The starting design was a 71-residue minibinder that laid two helices against a DUF1064 domain-containing protein from Betaproteobacteria.

Target sequence: MQISLFNHGGKGASLRRMQALGRKKQGELNGTELAYQKILEARMQAGELAWYKFEGIKLRLADKTFYSPDFAVMLANGEMEIHEVKGFMTDDANVKIKIAADMYPFRFFIVRAMPKKSGGGFSVQEV

Starting binder: DKFAEDFNIKNMDIDKLKKGFRRQMERLLEQQIELFGDEDIEEIEKQFQEMWSDFEETFEKIEELQKKEEQ

Backbone model:
């Protein structure tokens, strides 16, 4: 995932880059994850993040058992975080992130979309 | 929040960010080896190379923008 695909401001080249990104999105990002990615992009443009990547890291939890968090995120200070967007109550992902947070030396966060009637946006809770 | 107000692209220290990224990947690899030995290490290293390539593209662009601001 290249950050430059979203930073050029919507010109003709950006449409092709967005379409290339969209072809990668089939079965990869749902609408809630896409909305959160736009939040991460805005934080990156503001200088709060240095890098992010959808499914950018794959963590082994046990023999033949893996966890691919939604986002790997690097802060401007160089620290890495894992952000899992919890759209619709997937018990499997909820269990895996708790196991991973116990096993790996990164900070893990659960990100939940807030209802639009509550103002929308996302809540972020560290595991 | 003073730190949030001070963040911008010209304040990014690219060398520190590259070093930090490499350190985070080393921590991941070290933990994988500690927990599971060297099983899947080739796949994990391949994953690291892909992440590093994407990371380098991002920071090359940032470095270009920073050099442009110096002029």
């Amino acid at each position: 995932m290249q950050i430059s695909l979203f930073n050029h401001g919507g010109k003709g080249a950006s449409l092709r880059r967005m379409q290339a990104l969209g072809r990668k999105k089939q079965g990869e990002l749902n609408g809630t994850e896409l909305a959160y990615q736009k939040i991460l992009e805005a934080r990156m443009q503001a200088g709060e993040l240095a890098w992010y990547k959808f499914e950018g890291i794959k963590l082994r939890l046990a023999d033949k058992t893996f966890y691919s968090p939604d986002f790997a995120v690097m802060l401007a200070n160089g620290e890495m975080e894992i952000h899992e967007v919890k759209g619709f109550m997937t018990d499997d992902a909820n269990v895996k992130i708790k196991i991973a947070a116990d096993m790996y030396p990164f900070r893990f966060f659960i990100v939940r979309a807030m209802p639009k009637k509550s103002g929308g946006g996302f809540s972020v809770q560290e595991v | 929040d003073k730190f949030a107000e001070d963040f911008n692209i010209k304040n990014m220290d690219i060398d520190k960010l590259k070093k930090g990224f490499r350190r985070q990947m080393e921590r991941l690899l070290e933990q994988q080896i500690e927990l599971f030995g060297d099983e899947d290490i080739e796949e994990i290293e391949k994953q690291f190379q892909e992440m590093w390539s994407d990371f380098e593209e991002t920071f090359e662009k940032i470095e270009e923008l920073q050099k442009k601001e110096e002029q």

All structures and outcomes described here came from computation, and none was measured experimentally.

The binder's Leu17, Phe21 and Phe55 covered a hydrophobic patch formed by the target's Ala50, Trp51 and Met74. Farther along the first helix, Arg27, Leu28, Gln31 and Leu35 met the target loop running from Met103 to Phe106, while the binder's Phe36 and Asp40 reached target Arg60. Each mutant was compared with the parent sequence, the best design up to that point.

Predicted binding deteriorated after Q47K. Gln47, on the second helix, had rested against target Ile57 and Lys58 and hydrogen-bonded to the Lys58 backbone. The lysine traded all of this for a bond to the backbone of target Glu55, perhaps because its charge was unwelcome beside Lys58.

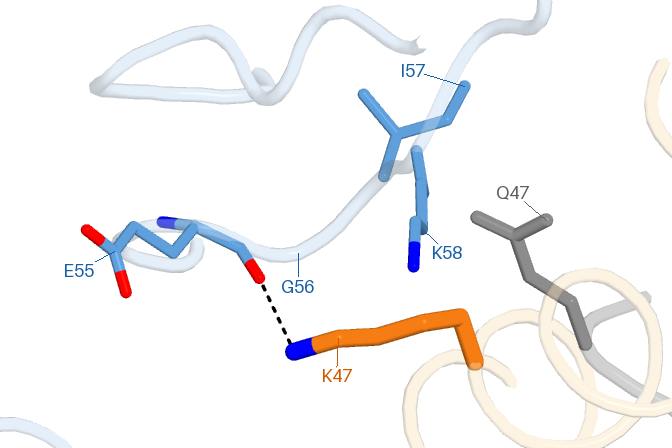
Q47K beside target Glu55, Ile57 and Lys58, with the old side chain gray, the new one orange and the target blue. The close-ups each come from a single predicted structure, whose polar contacts are dashed; a bond that most other predictions lack is treated as absent in the text.

With R27M+M51Y, the binder was expected to bind worse. Met27 still touched target Pro105 but could not make arginine's hydrogen bond to its backbone. Tyr51 left target Trp51 for Gly56, Ile57 and the Lys58 backbone, where the binder's Gln47 lost its bond. Either mutation could have been responsible.

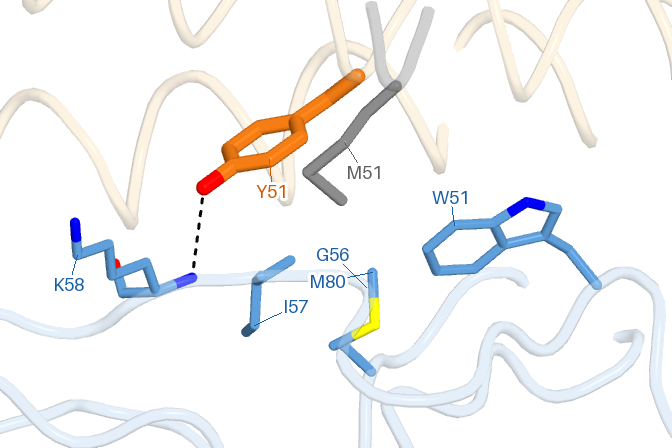
M51Y among target Trp51, Gly56, Ile57 and Lys58.

The F7Y+D54S mutant was predicted to outbind the parent sequence, and it took its place. In the opening loop, Tyr7 retained contact with target Glu48 but not with Gly47 or Ala76. On the second helix, Ser54 kept the aspartate's hydrogen bond to target Trp51 and its contact with Lys53. These contacts explained neither the gain nor which mutation supplied it.

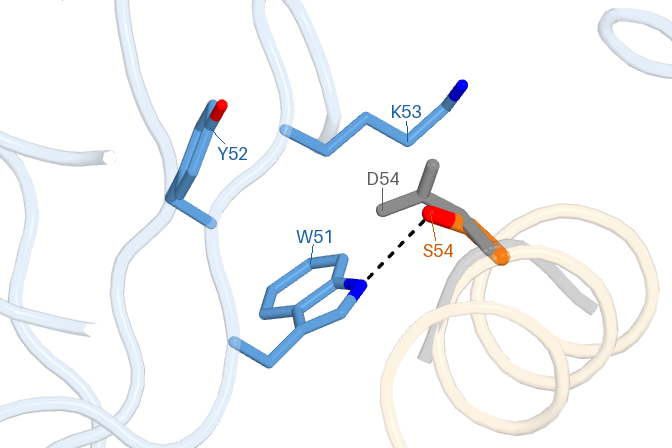
D54S near target Trp51 and Lys53, with the old binder overlaid on the new pose.

R27A+F48I impaired the modelled engagement with the target. Ala27 only grazed target Pro105 and lacked the backbone hydrogen bond, while position 48 made no lasting contact as either residue. Losing the arginine seemed the likelier cause, although Ile48 might have altered the binder's own packing.

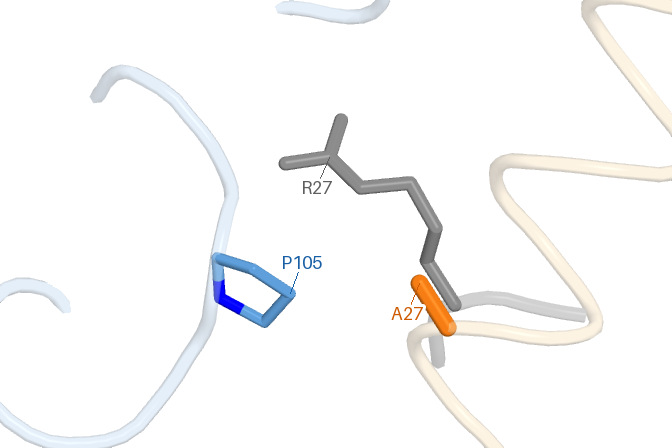
R27A opposite target Pro105.

E26Q+L28F underperformed the parent sequence in the predictions. Position 26 stayed clear of the target. Phe28 kept leucine's contacts with target Ile57, Tyr104 and Phe106 and added Leu59, but the binder's Arg27 lost its hydrogen bond and Leu17 left target Met74 and Ala76.

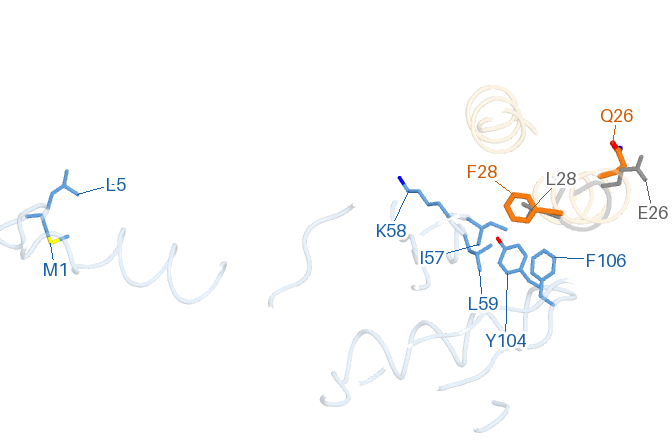
E26Q+L28F, shown with target Ile57, Leu59, Tyr104 and Phe106.

R27A alone was predicted to lower affinity sharply. The alanine had no stable contact with target Pro105, the pose moved, and the binder's Gln31 no longer lay against target Met103. This suggested that arginine's reach and hydrogen bond held the first helix in register. The contacts did not show why the loss had been smaller alongside F48I.

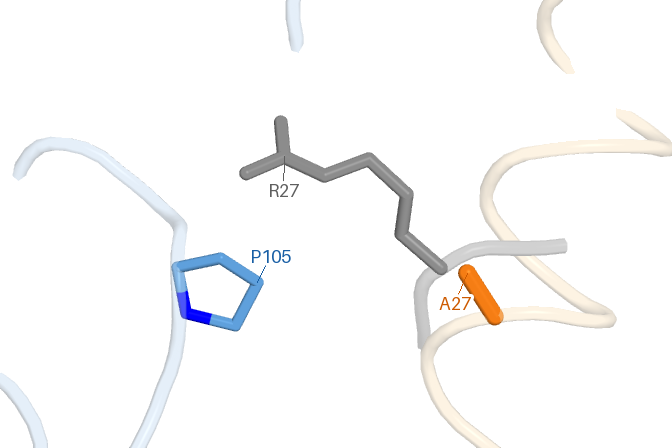
R27A and target Pro105.

Computed binding also declined after L28F alone. The ring again reached target Leu59, and the binder's Leu17 again lost Met74 and Ala76. The larger side chain probably fitted this hydrophobic hollow only at the expense of packing elsewhere along the helix.

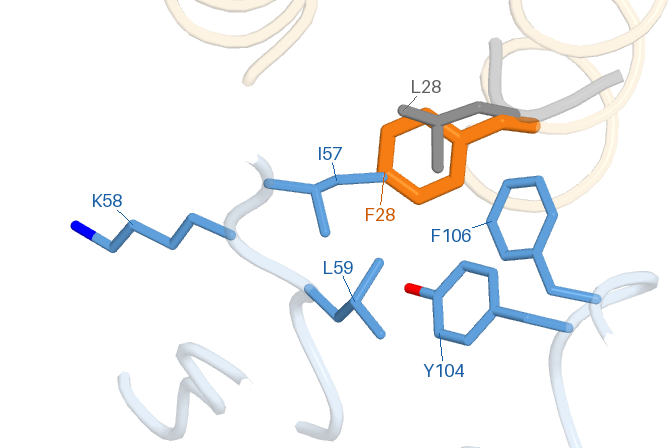
L28F among target Ile57, Leu59, Tyr104 and Phe106.

With Q24M+Q47E, the binder was expected to bind far worse. Met24 kept target Met80 and exchanged Glu79 for Phe106. Glu47 formed a salt bridge with target Lys58 but gave up the backbone hydrogen bond, which its carboxylate could not donate. The pose changed and the binder's Arg27 came off Pro105, so the new charge pair apparently did not compensate.

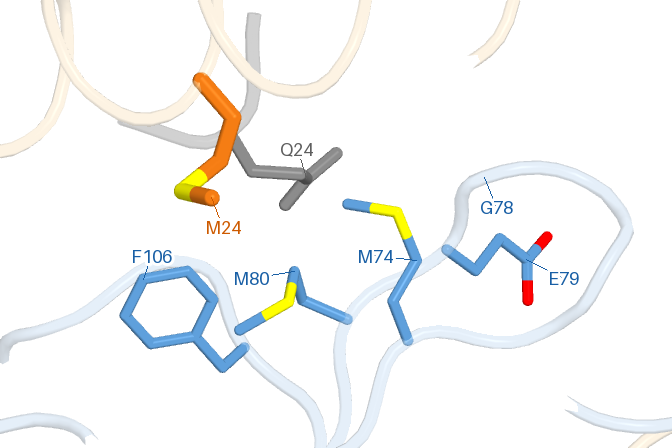
Q24M near target Glu79, Met80 and Phe106.

L35F+K61Y left the binder far behind the parent sequence in predicted binding. Phe35 touched target Met103 as leucine had. On the second helix, Lys61 had formed a salt bridge with target Glu41 and leaned on Met44, whereas Tyr61 met Ser14, Leu15 and Met18. The lost charge pair was a plausible cause, but added bulk at position 35 could not be excluded.

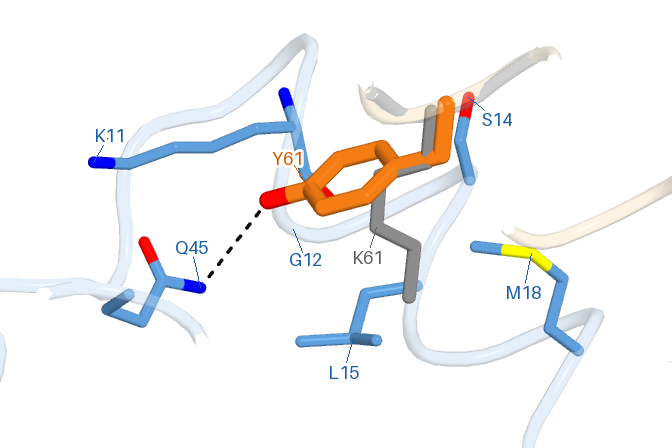
K61Y near target Ser14, Leu15 and Met18, with the old binder overlaid on the new pose.

Modelled engagement suffered with I9T+F21I. Ile9 had only brushed the target from Met44 to Gly47, and Thr9 made no lasting contact. Ile21 kept target Met74 but lost Trp51, as did the binder's Thr58 in the shifted pose. The patch may have needed the breadth of an aromatic ring, though F21I was not tried alone.

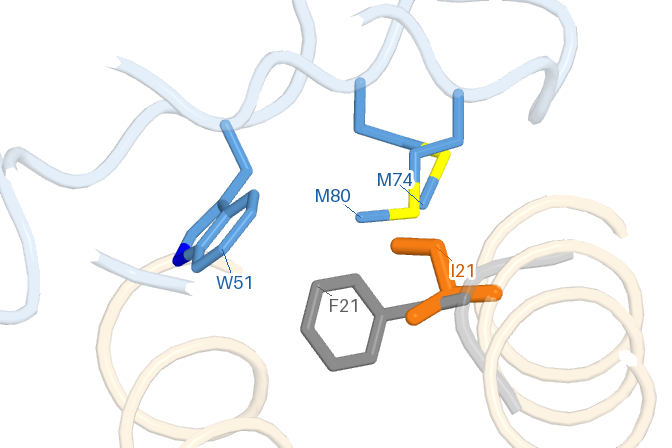
F21I beside target Trp51, Met74 and Met80.

F3P matched the parent sequence in the predictions and was not retained. Neither residue engaged the target from this spot near the binder's N-terminus, which probably explained why proline was tolerated.

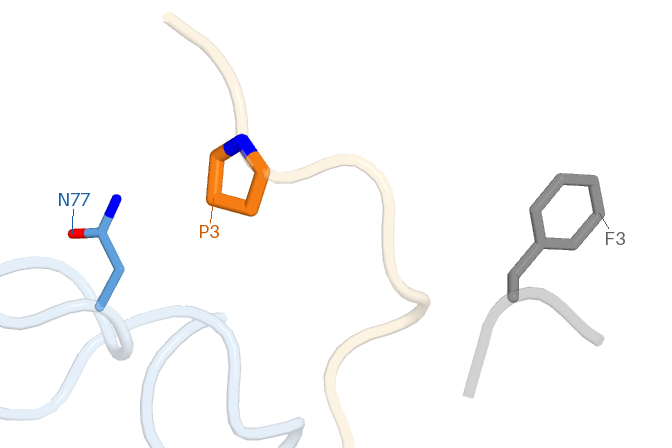
F3P with target Asn77, the old binder overlaid on the new pose.

F59M was predicted to enhance affinity and joined the parent sequence. Phe59, on the second helix, had made no regular target contact, and Met59 only skimmed target Ala50. However, the binder's Tyr7 gained target Gly47 and its Met12 gained Ala50. The flexible side chain may have let the opening loop settle closer.

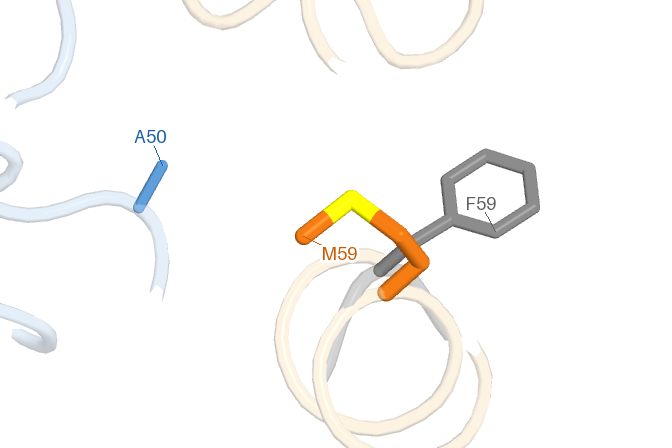
F59M near target Ala50.

Predicted binding weakened after L35M. Both residues lay against target Met103 and Tyr104, so the contacts offered no explanation. Leucine's branched, less mobile side chain may simply have fitted better.

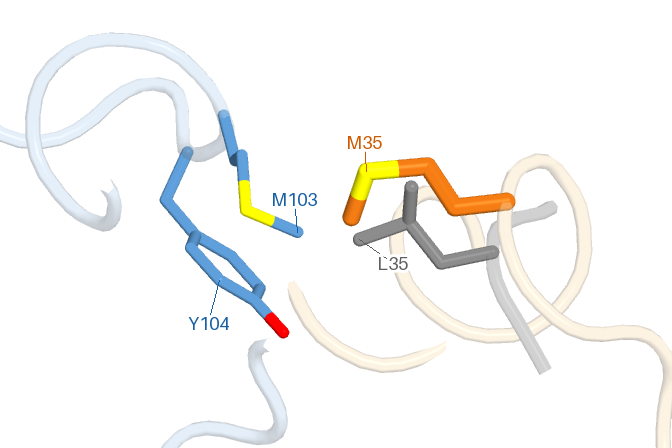
L35M against target Met103 and Tyr104.

With G20N+F36H, the binder was expected to bind much worse. Asn20, like the glycine, made only glancing contact around target Gly78. Phe36 had covered target Arg60, Leu61, Ala62 and Met103, but the smaller, more polar histidine touched only Arg60 and Asp63. The pose moved and the binder's Arg27 lost its hydrogen bond, suggesting that the phenylalanine had anchored this end.

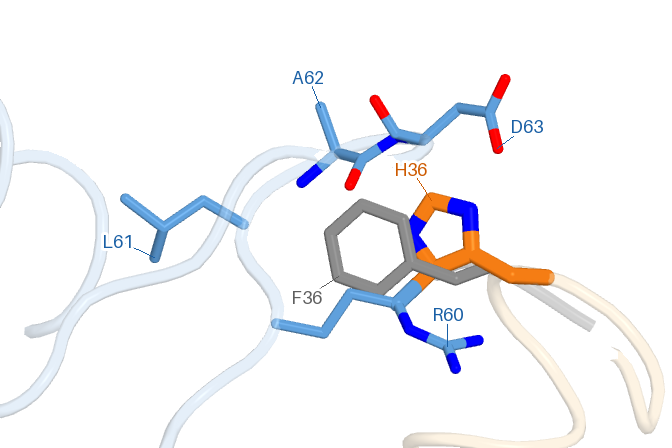
F36H near target Arg60, Leu61, Ala62 and Asp63, with the old binder overlaid on the new pose.

Q24H+Q32V tracked the parent sequence closely in predicted binding and was set aside. His24 reproduced glutamine's hydrogen bond to the backbone of target Gly78 and its packing against Glu79 and Met80. Val32 scarcely reached target Tyr104, which Gln32 had touched, so that contact appeared dispensable.

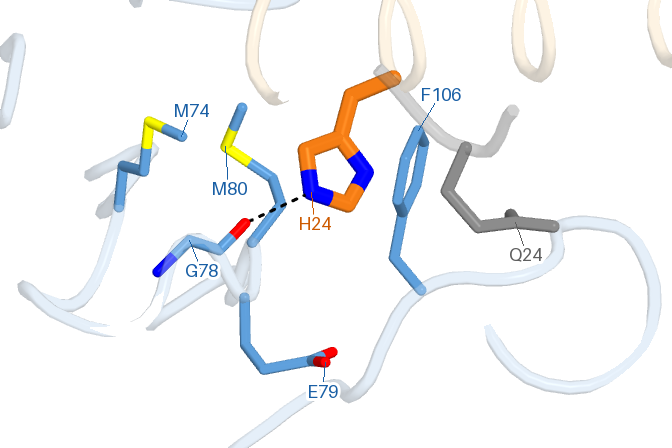
Q24H beside target Gly78, Glu79 and Met80.

Modelled engagement was preserved with G20N+Q24H, and the parent sequence stayed unchanged. Asn20 rested on target Gly78, while His24 again bonded to that residue's backbone and touched Met80. Tolerance of Asn20 here pointed to F36H as the main cause of the earlier large loss.

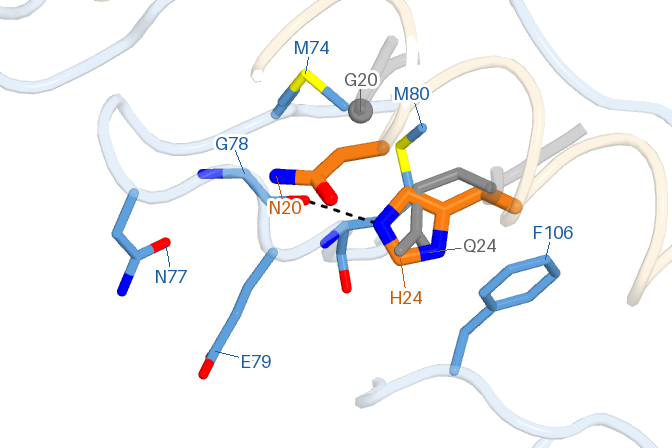
G20N+Q24H near target Asn77, Gly78 and Met80.

The best design carried F7Y+D54S+F59M. It was predicted to bind far better than the starting design, with a confidently modelled interface.

Final binder: DKFAEDYNIKNMDIDKLKKGFRRQMERLLEQQIELFGDEDIEEIEKQFQEMWSSFEETMEKIEELQKKEEQ

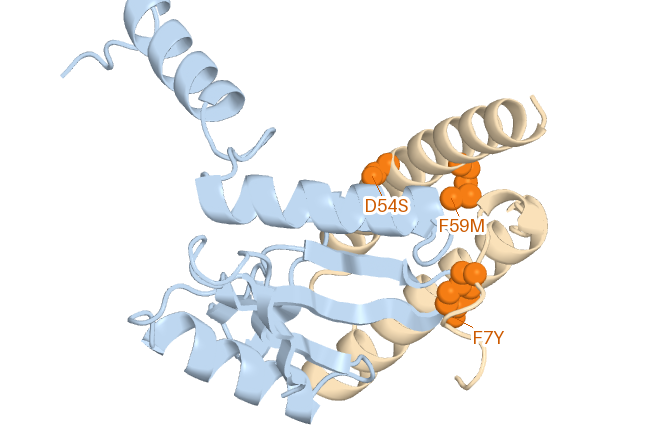
The final complex, with the target pale blue, the binder pale orange and the side chains changed from the start as orange spheres.

Overall, the predictions favored a binder that covered the target's Ala50, Trp51 and Met74 with hydrophobic side chains, here Leu17, Phe21 and Phe55. Along the target's Met103 to Phe106 loop, they favored arginine at binder position 27 to bond with the Pro105 backbone, leucine at 28 and 35, and probably phenylalanine at 36. Polar positions appeared to need a hydrogen-bond donor at 24 for target Gly78, glutamine at 47 for the Lys58 backbone and lysine at 61 for Glu41. The gains came at the margins, from Tyr7 and Ser54 together and from Met59, while positions 3, 20 and 32 seemed permissive. The predictions argued against shortening Arg27, enlarging Leu28, replacing Leu35 with methionine or charging position 47 and, less certainly, against removing Phe21, Phe36 or Lys61.